# A nanobody against a bacterial acyl-CoA thioesterase

Our starting design is a nanobody that sits against the helices and a neighbouring strand of an acyl-CoA thioesterase from a Gemmatimonadaceae bacterium. Every structure and binding outcome we discuss is computed rather than measured.

The target: MRYAETDQMGVVYHANYLVWCEIGRTDFIRELGTPYAELEKENIALAVVDAKLRFHGAARYDDLIRVTTSLKEVRSRMITFDYLIEHAETGSRFVSASTTLASINRDSKPVSLPADLRRKLENALT

The starting nanobody: QVQLVESGGGLAQAGGSLRLSCAASGRSISDYPMAWFRQPPGKEREFVAAGSRSGGPTYYADSVKGRFTISRDNAKNTVYLQMNSLKPEDTAVYYCAALEVTRSEIELRWAYWGQGTQVTVSS

In silico complex, binder last:
Amino acid sequence: MRYAETDQMGVVYHANYLVWCEIGRTDFIRELGTPYAELEKENIALAVVDAKLRFHGAARYDDLIRVTTSLKEVRSRMITFDYLIEHAETGSRFVSASTTLASINRDSKPVSLPADLRRKLENALT
Amino acid sequence: QVQLVESGGGLAQAGGSLRLSCAASGRSISDYPMAWFRQPPGKEREFVAAGSRSGGPTYYADSVKGRFTISRDNAKNTVYLQMNSLKPEDTAVYYCAALEVTRSEIELRWAYWGQGTQVTVSS
Repeated sequence: MRYAETDQMGVVYHANYLVWCEIGRTDFIRELGTPYAELEKENIALAVVDAKLRFHGAARYDDLIRVTTSLKEVRSRMITFDYLIEHAETGSRFVSASTTLASINRDSKPVSLPADLRRKLENALT
Repeated sequence: QVQLVESGGGLAQAGGSLRLSCAASGRSISDYPMAWFRQPPGKEREFVAAGSRSGGPTYYADSVKGRFTISRDNAKNTVYLQMNSLKPEDTAVYYCAALEVTRSEIELRWAYWGQGTQVTVSS
């Protein structure tokens, strides 16, 4: 295993924060008992239709990152999550984010969230 | 621990294509989000592309979007970067990396890196 050369590690590009957000929401949904892989088997995908990021500080690629994911809103075809992305050891804030995901089929047409998933999400709001 | 070895680099002409491979051993790549980074001459390492563990979303730097494609074959324990429409500014050492995820608090680090493979694109 090669440790990355930290003096040559760059500041995190904006798309990497979205990778971290995706991990957070995927884990949130998995903990409800609905892994993303099960949605794919039902020909349903969750697609990001809106993303907002507020930058508070710059992360570097060799930082240990903590992602805290909160469920903000559930609608018939859409889910909104909020995220806080921090340095795991210092608590320094890097990014506050929000993503809205739409439930779509293989033809990229909007479809209702699976009823079981929607019920689990709505219960997690209360 | 997972060990990562890149291959497939080399010399290409502008407009050409290359396909990089990242062979993993020790652990299955199905356990990790995987990414490609690159380090151009004299510059810091920069993000290129990333893929989720199980065929979920892929992400790309704006500079490569539409030209590069990340993919994986879990059965071969290998991640790929298909690089099309190559430009001289794509010249760099390309690194494969795996993201360590600690589930109890969702802590993340690009913990595992390959040694890199050189890609040179001549004008």

Numbering runs sequentially along each chain, with no antibody scheme. The binder's CDR3 pairs its backbone with the target's strand at I65 and V67, and forms salt bridges to target D27 and R66. CDR1 and CDR2 rest on the helical stretch from target L18 to I23, while the framework meets loops around target M9, Y13 and Y61.

## R109->L and Y112->S

With R109->L and Y112->S, the mutant comes out behind the start in the prediction. In CDR3, R109 hydrogen-bonds to the backbone of target D62 and lies against target L64, whereas Y112 has no lasting contact. Leucine cannot make that side-chain bond, but the model finds no reliable pose, so the cause stays open.

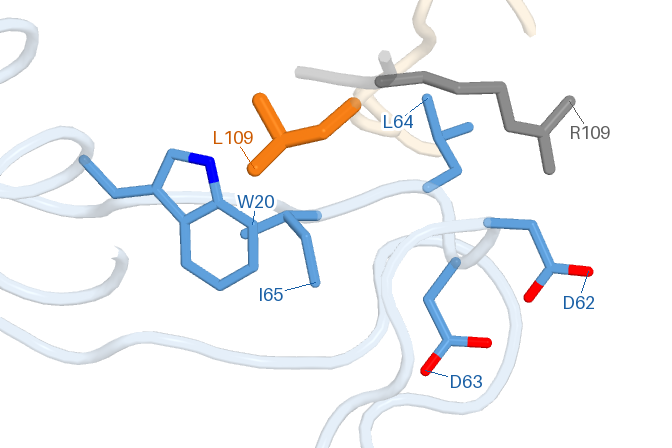
R109->L near target D62 and L64, overlaid on the earlier pose, with the old side chain gray, the new one orange and target residues blue. In every panel, a dashed line is a polar contact in that particular model; the text counts only contacts that most of the models share.

## L99->I and R109->L

Pairing L99->I with R109->L also makes binding less likely, by the model. L99, in CDR3, rests on target W20, and isoleucine branches closer to the backbone. The placement is again uncertain, and we cannot separate the replacements.

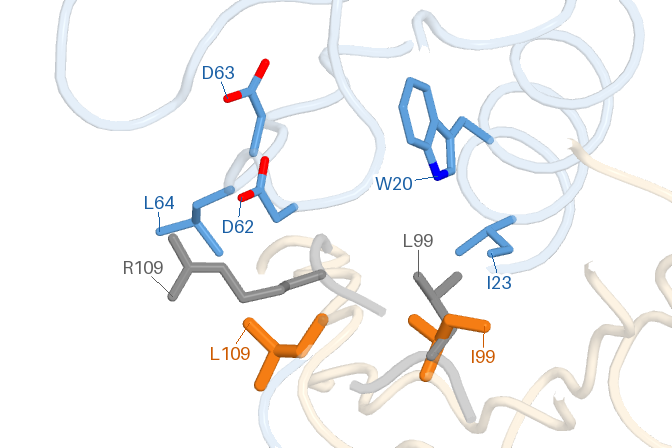
L99->I and R109->L on the earlier pose, near target W20, I23 and L64.

## G55->K and R109->F

G55->K with R109->F falls behind in the prediction. G55, in CDR2, makes no regular contact, and no dependable pose emerges. These mutants all give up R109, suggesting that arginine suits the target's acidic D62 and D63, though each carries another replacement.

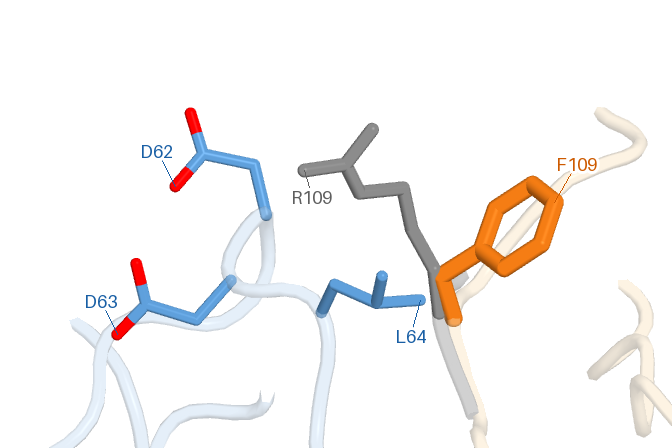
R109->F beside target D62, D63 and L64.

## E105->Q

E105->Q comes out ahead in the prediction and becomes the best design so far. This CDR3 residue trades its salt bridge with target R66 for a hydrogen bond. Binder L108 gains packing on target V67, while binder R109 loses its bond to target D62. Binder E107 already pairs with that arginine, so a second acid may be unnecessary.

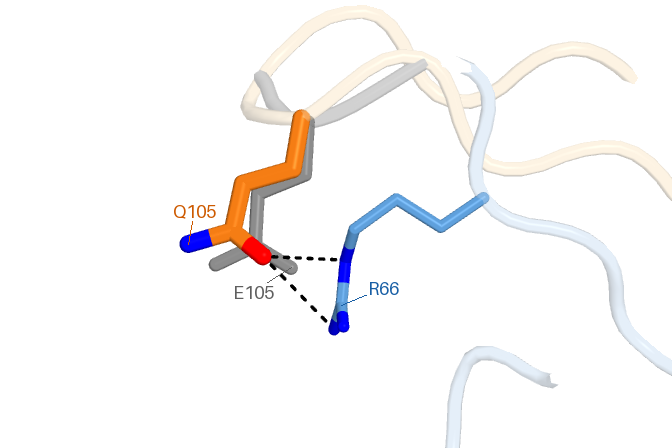
E105->Q next to target R66.

## G55->K and W110->D

By the model, G55->K with W110->D is far less likely to bind than the best design so far. W110, in CDR3, donates a hydrogen bond to target N16. Aspartate removes both ring and donor, a plausible cost, but the pose is unresolved and the lysine may contribute.

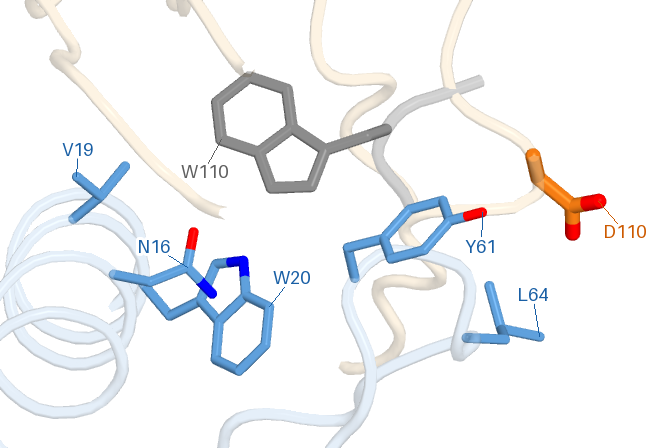
W110->D on the earlier pose, near target N16, W20 and Y61.

## Y59->I

The prediction puts Y59->I behind. In CDR2, tyrosine covers target L18 and V19, whereas isoleucine reaches only the valine. Despite extra packing along the strand, binder W110 loses its bond to target N16. A long, flat ring probably spans this helix better.

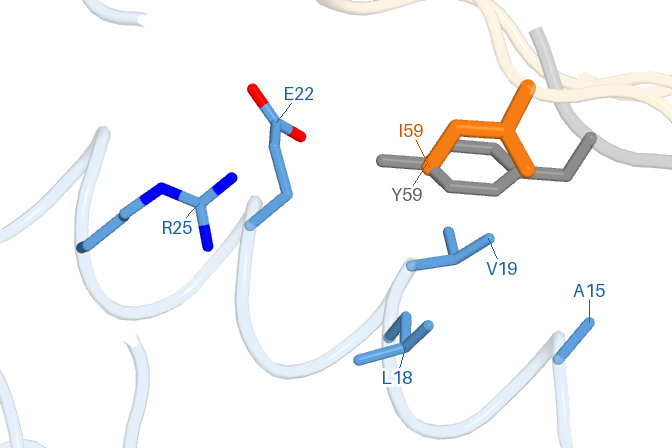
Y59->I facing target L18, V19 and E22.

## L108->W and W110->L

L108->W with W110->L lands far behind in the prediction. L108 nestles against target W20, I23 and V67 while its backbone pairs with target I65. Tryptophan may crowd that spot, and leucine at 110 cannot bond to target N16. Without a trustworthy pose, both explanations are tentative.

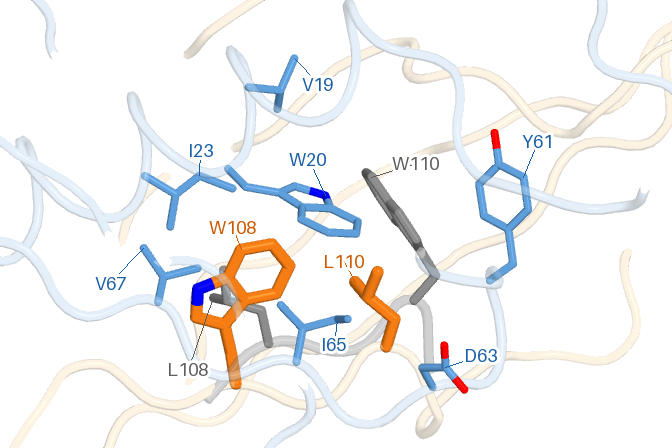
L108->W and W110->L among target W20, I23, Y61 and V67.

## R53->W and Q105->K

Together, R53->W and Q105->K are more likely to bind, by the model, and both carry forward. R53, in CDR2, sits close to the like charge of target R30; tryptophan instead lies against target I23. K105 only grazes target R66 and V67, and binder S52 and Y59 gain hydrogen bonds to target E22. Relief of repulsion is an attractive explanation, although neither replacement is tested alone.

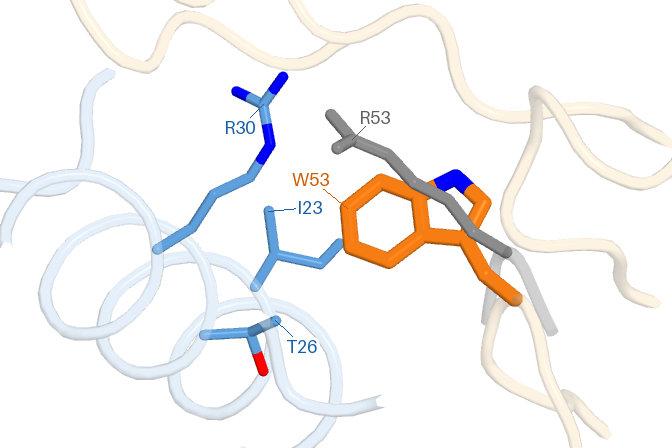
R53->W near target I23, T26 and R30.

## L99->M and L108->I

L99->M with L108->I trails the best design so far in the prediction. Methionine packs against target W20 and I23, which L99 now only brushes, and I108 keeps the contacts of L108. The contacts do not explain the setback.

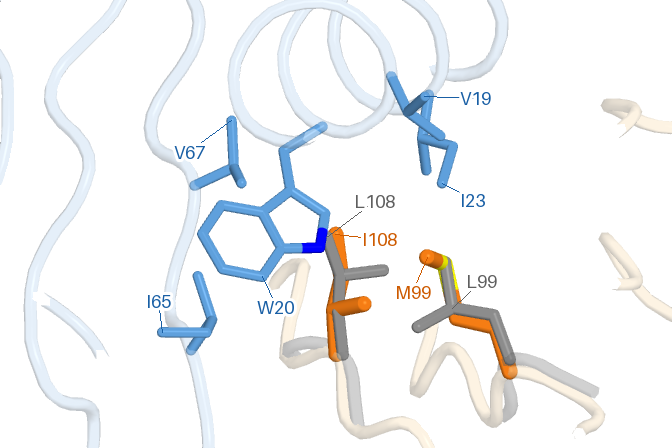
L99->M and L108->I around target W20, I23 and I65.

## P33->V and E107->G

Binding is much less likely, by the model, with P33->V and E107->G. In CDR1, proline rests on target I23, while valine just skims target V19. Glycine at 107 gives up the salt bridge to target R66 and the packing on target L64 and A88. Either loss could matter.

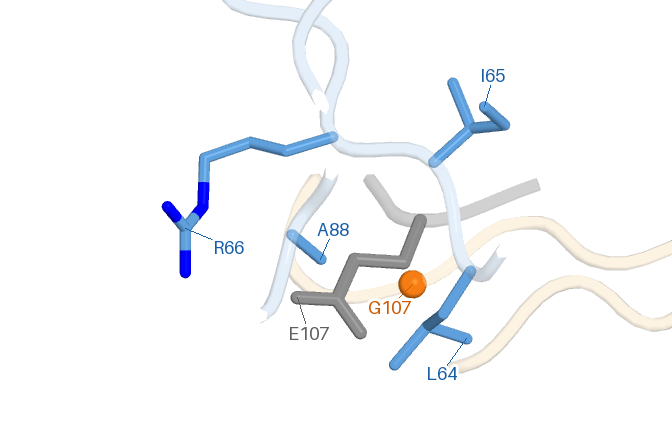
E107->G beside target L64, R66 and A88.

## S52->N and I106->G

S52->N with I106->G pulls ahead in the prediction, giving a new best design so far. In CDR2, asparagine keeps serine's hydrogen bond to target E22 and adds packing there and on target I23. Glycine sheds isoleucine's side-chain contacts with target D27 and V67 but preserves the backbone pairing. Binder R103 now leans on target D27, while binder W53 and L108 leave target I23. Removing a greasy group beside an acid may help, but the credit belongs to the pair.

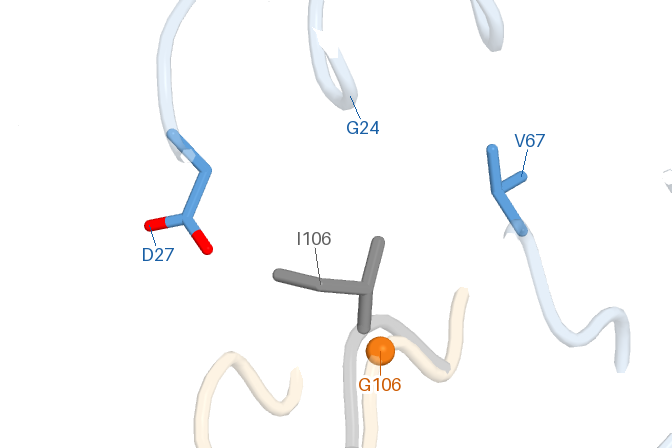
I106->G near target G24, D27 and V67.

## N52->A and W110->Y

N52->A with W110->Y comes out level in the prediction and is not kept. Alanine hardly reaches target E22. Tyrosine preserves the hydrogen bond to target N16 and adds packing on target Y61. Either both replacements are tolerated or they offset each other; unlike aspartate and leucine, tyrosine remains an aromatic donor.

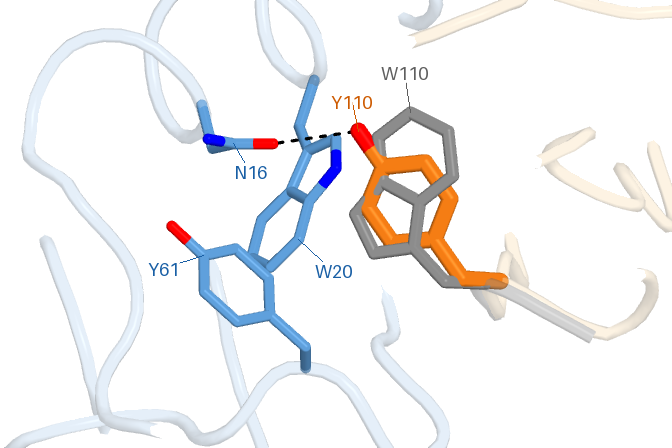
W110->Y among target N16, W20 and Y61.

## L99->V and L108->W

The model rates L99->V with L108->W far less likely to bind. Valine loses steady touch with the target. W108 keeps the backbone pairing and packs on target W20, I23 and V67, so it is not short of contacts. Both mutants with this tryptophan fare badly, hinting at excess bulk, though neither isolates it.

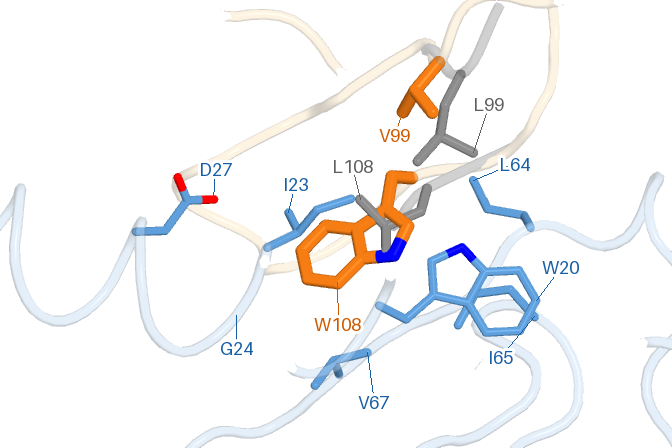
L99->V and L108->W near target W20, I23 and V67.

## R103->Q

R103->Q leaves the prediction about unchanged, so arginine stays. Glutamine still packs on target D27 from CDR3, giving up both the salt bridge to it and the repulsion from target R30. Those effects may cancel.

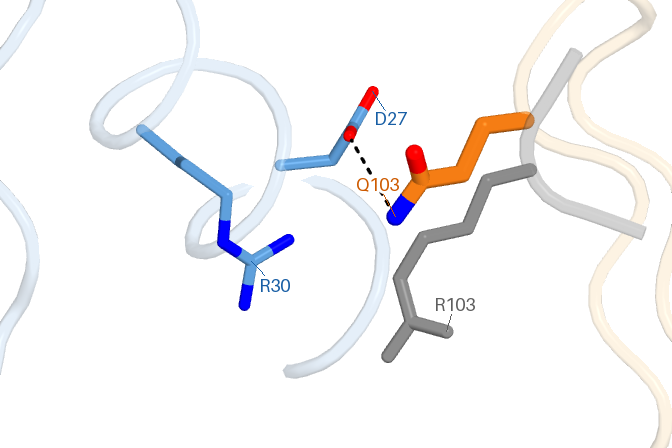
R103->Q with target D27 and R30.

## P57->G

By the model, P57->G is about as likely to bind as the best design so far, and is not adopted. This CDR2 position exchanges packing on target E22 for a backbone hydrogen bond to it, apparently an even trade.

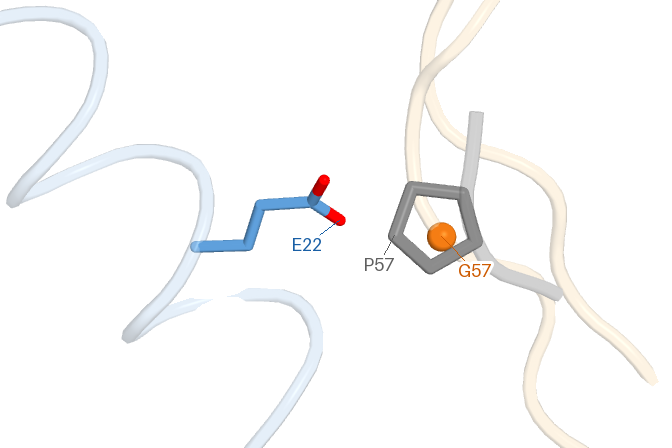
P57->G beside target E22.

## P33->I

P33->I drops far behind in the prediction. Isoleucine touches target V19 as well as I23, but binder N52 loses its packing on target E22 and I23, and binder Y59 its packing on that glutamate. As with valine, a branched side chain may fit less well here than the compact proline ring.

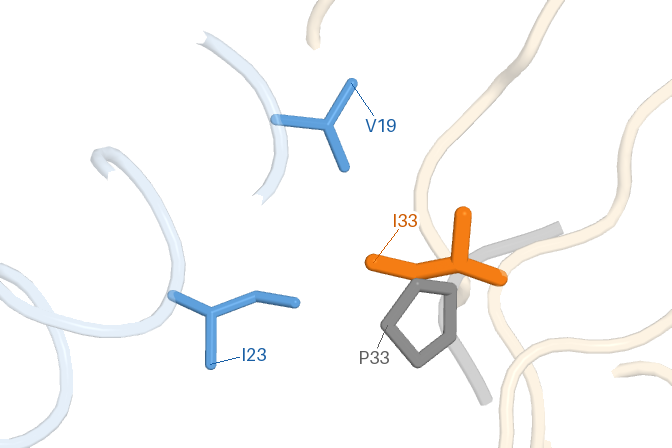
P33->I against target V19 and I23.

## L99->F

L99->F is much less likely to bind, by the model. Phenylalanine packs on target W20 and I23, where leucine makes only light contact, and nothing is visibly lost. The contacts leave this unexplained. Since smaller and larger substitutes all appear in losing mutants, leucine's particular shape may matter.

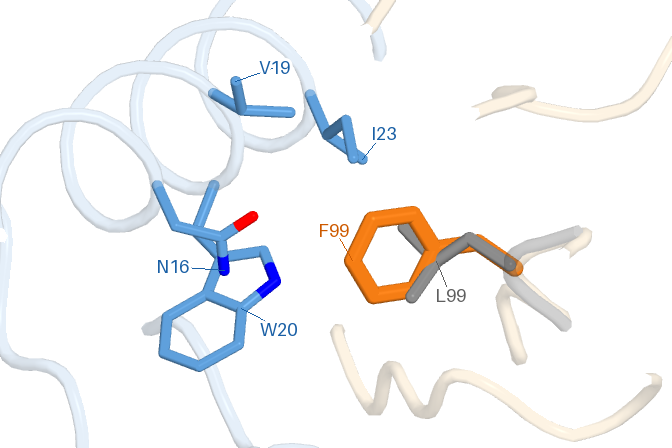
L99->F near target V19, W20 and I23.

## Y59->F and G106->P

Y59->F with G106->P finishes behind in the prediction. Phenylalanine retains the packing on target L18, V19 and E22 but lacks the hydroxyl that bonds to the glutamate. Proline keeps a backbone bond to target V67 and presses on target D27, while binder R103 loses its contacts with that aspartate. Either change could be responsible.

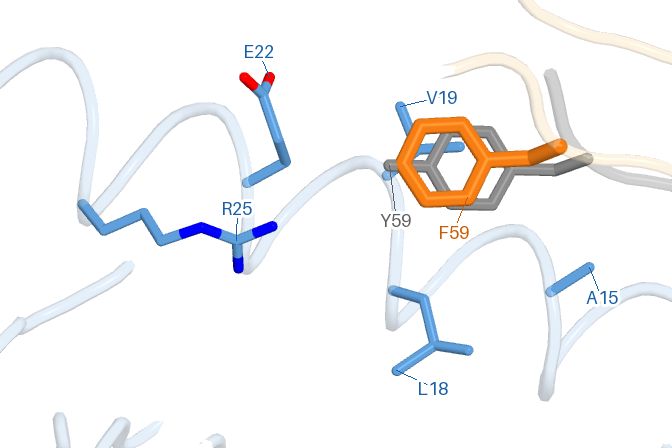
Y59->F facing target L18, V19 and E22.

## The resulting design

The overall best carries S52->N, R53->W, E105->K and I106->G. It comes out far ahead of the start in the prediction, with moderate confidence in its modelled interface.

Its sequence: QVQLVESGGGLAQAGGSLRLSCAASGRSISDYPMAWFRQPPGKEREFVAAGNWSGGPTYYADSVKGRFTISRDNAKNTVYLQMNSLKPEDTAVYYCAALEVTRSKGELRWAYWGQGTQVTVSS

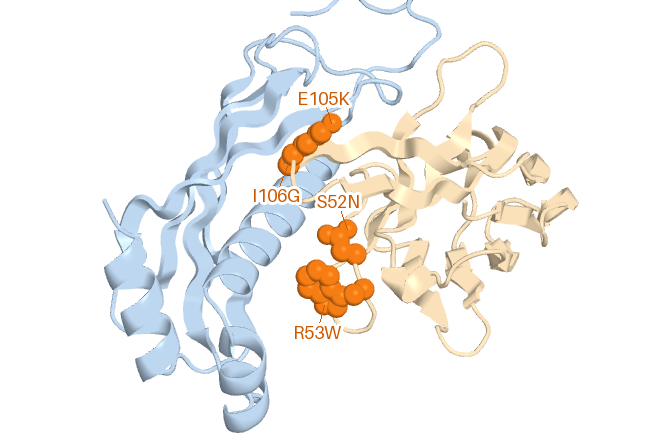
The final complex, with the target pale blue, the binder pale orange and side chains that differ from the start as orange spheres.

## What this target wants

The predictions favor a CDR3 whose backbone pairs with target V67 and I65 through binder positions 106 and 108. Glycine suffices at 106, and leucine suits 108, against target W20. Binder E107 supplies the salt bridge to target R66, so position 105 does better without an acid. R109, over target L64, and an aromatic hydrogen-bond donor at 110, facing target N16, appear worth keeping, though that evidence comes from paired replacements.

Along the helix, the model prefers binder P33 on target I23, L99 near target W20, and Y59 across target L18, V19 and E22. The framework holds target Y13 and Y61 throughout the final design's loop contact, but is untested. Binder positions 57 and 103 tolerate the substitutes tried, and 52 may as well.

The predictions argue against branched replacements at 33 and 59 and an aromatic ring at 99, and more tentatively against tryptophan at 108 or a positive charge at 53, near target R30. Added contacts alone do not make a design more likely to bind, by the model.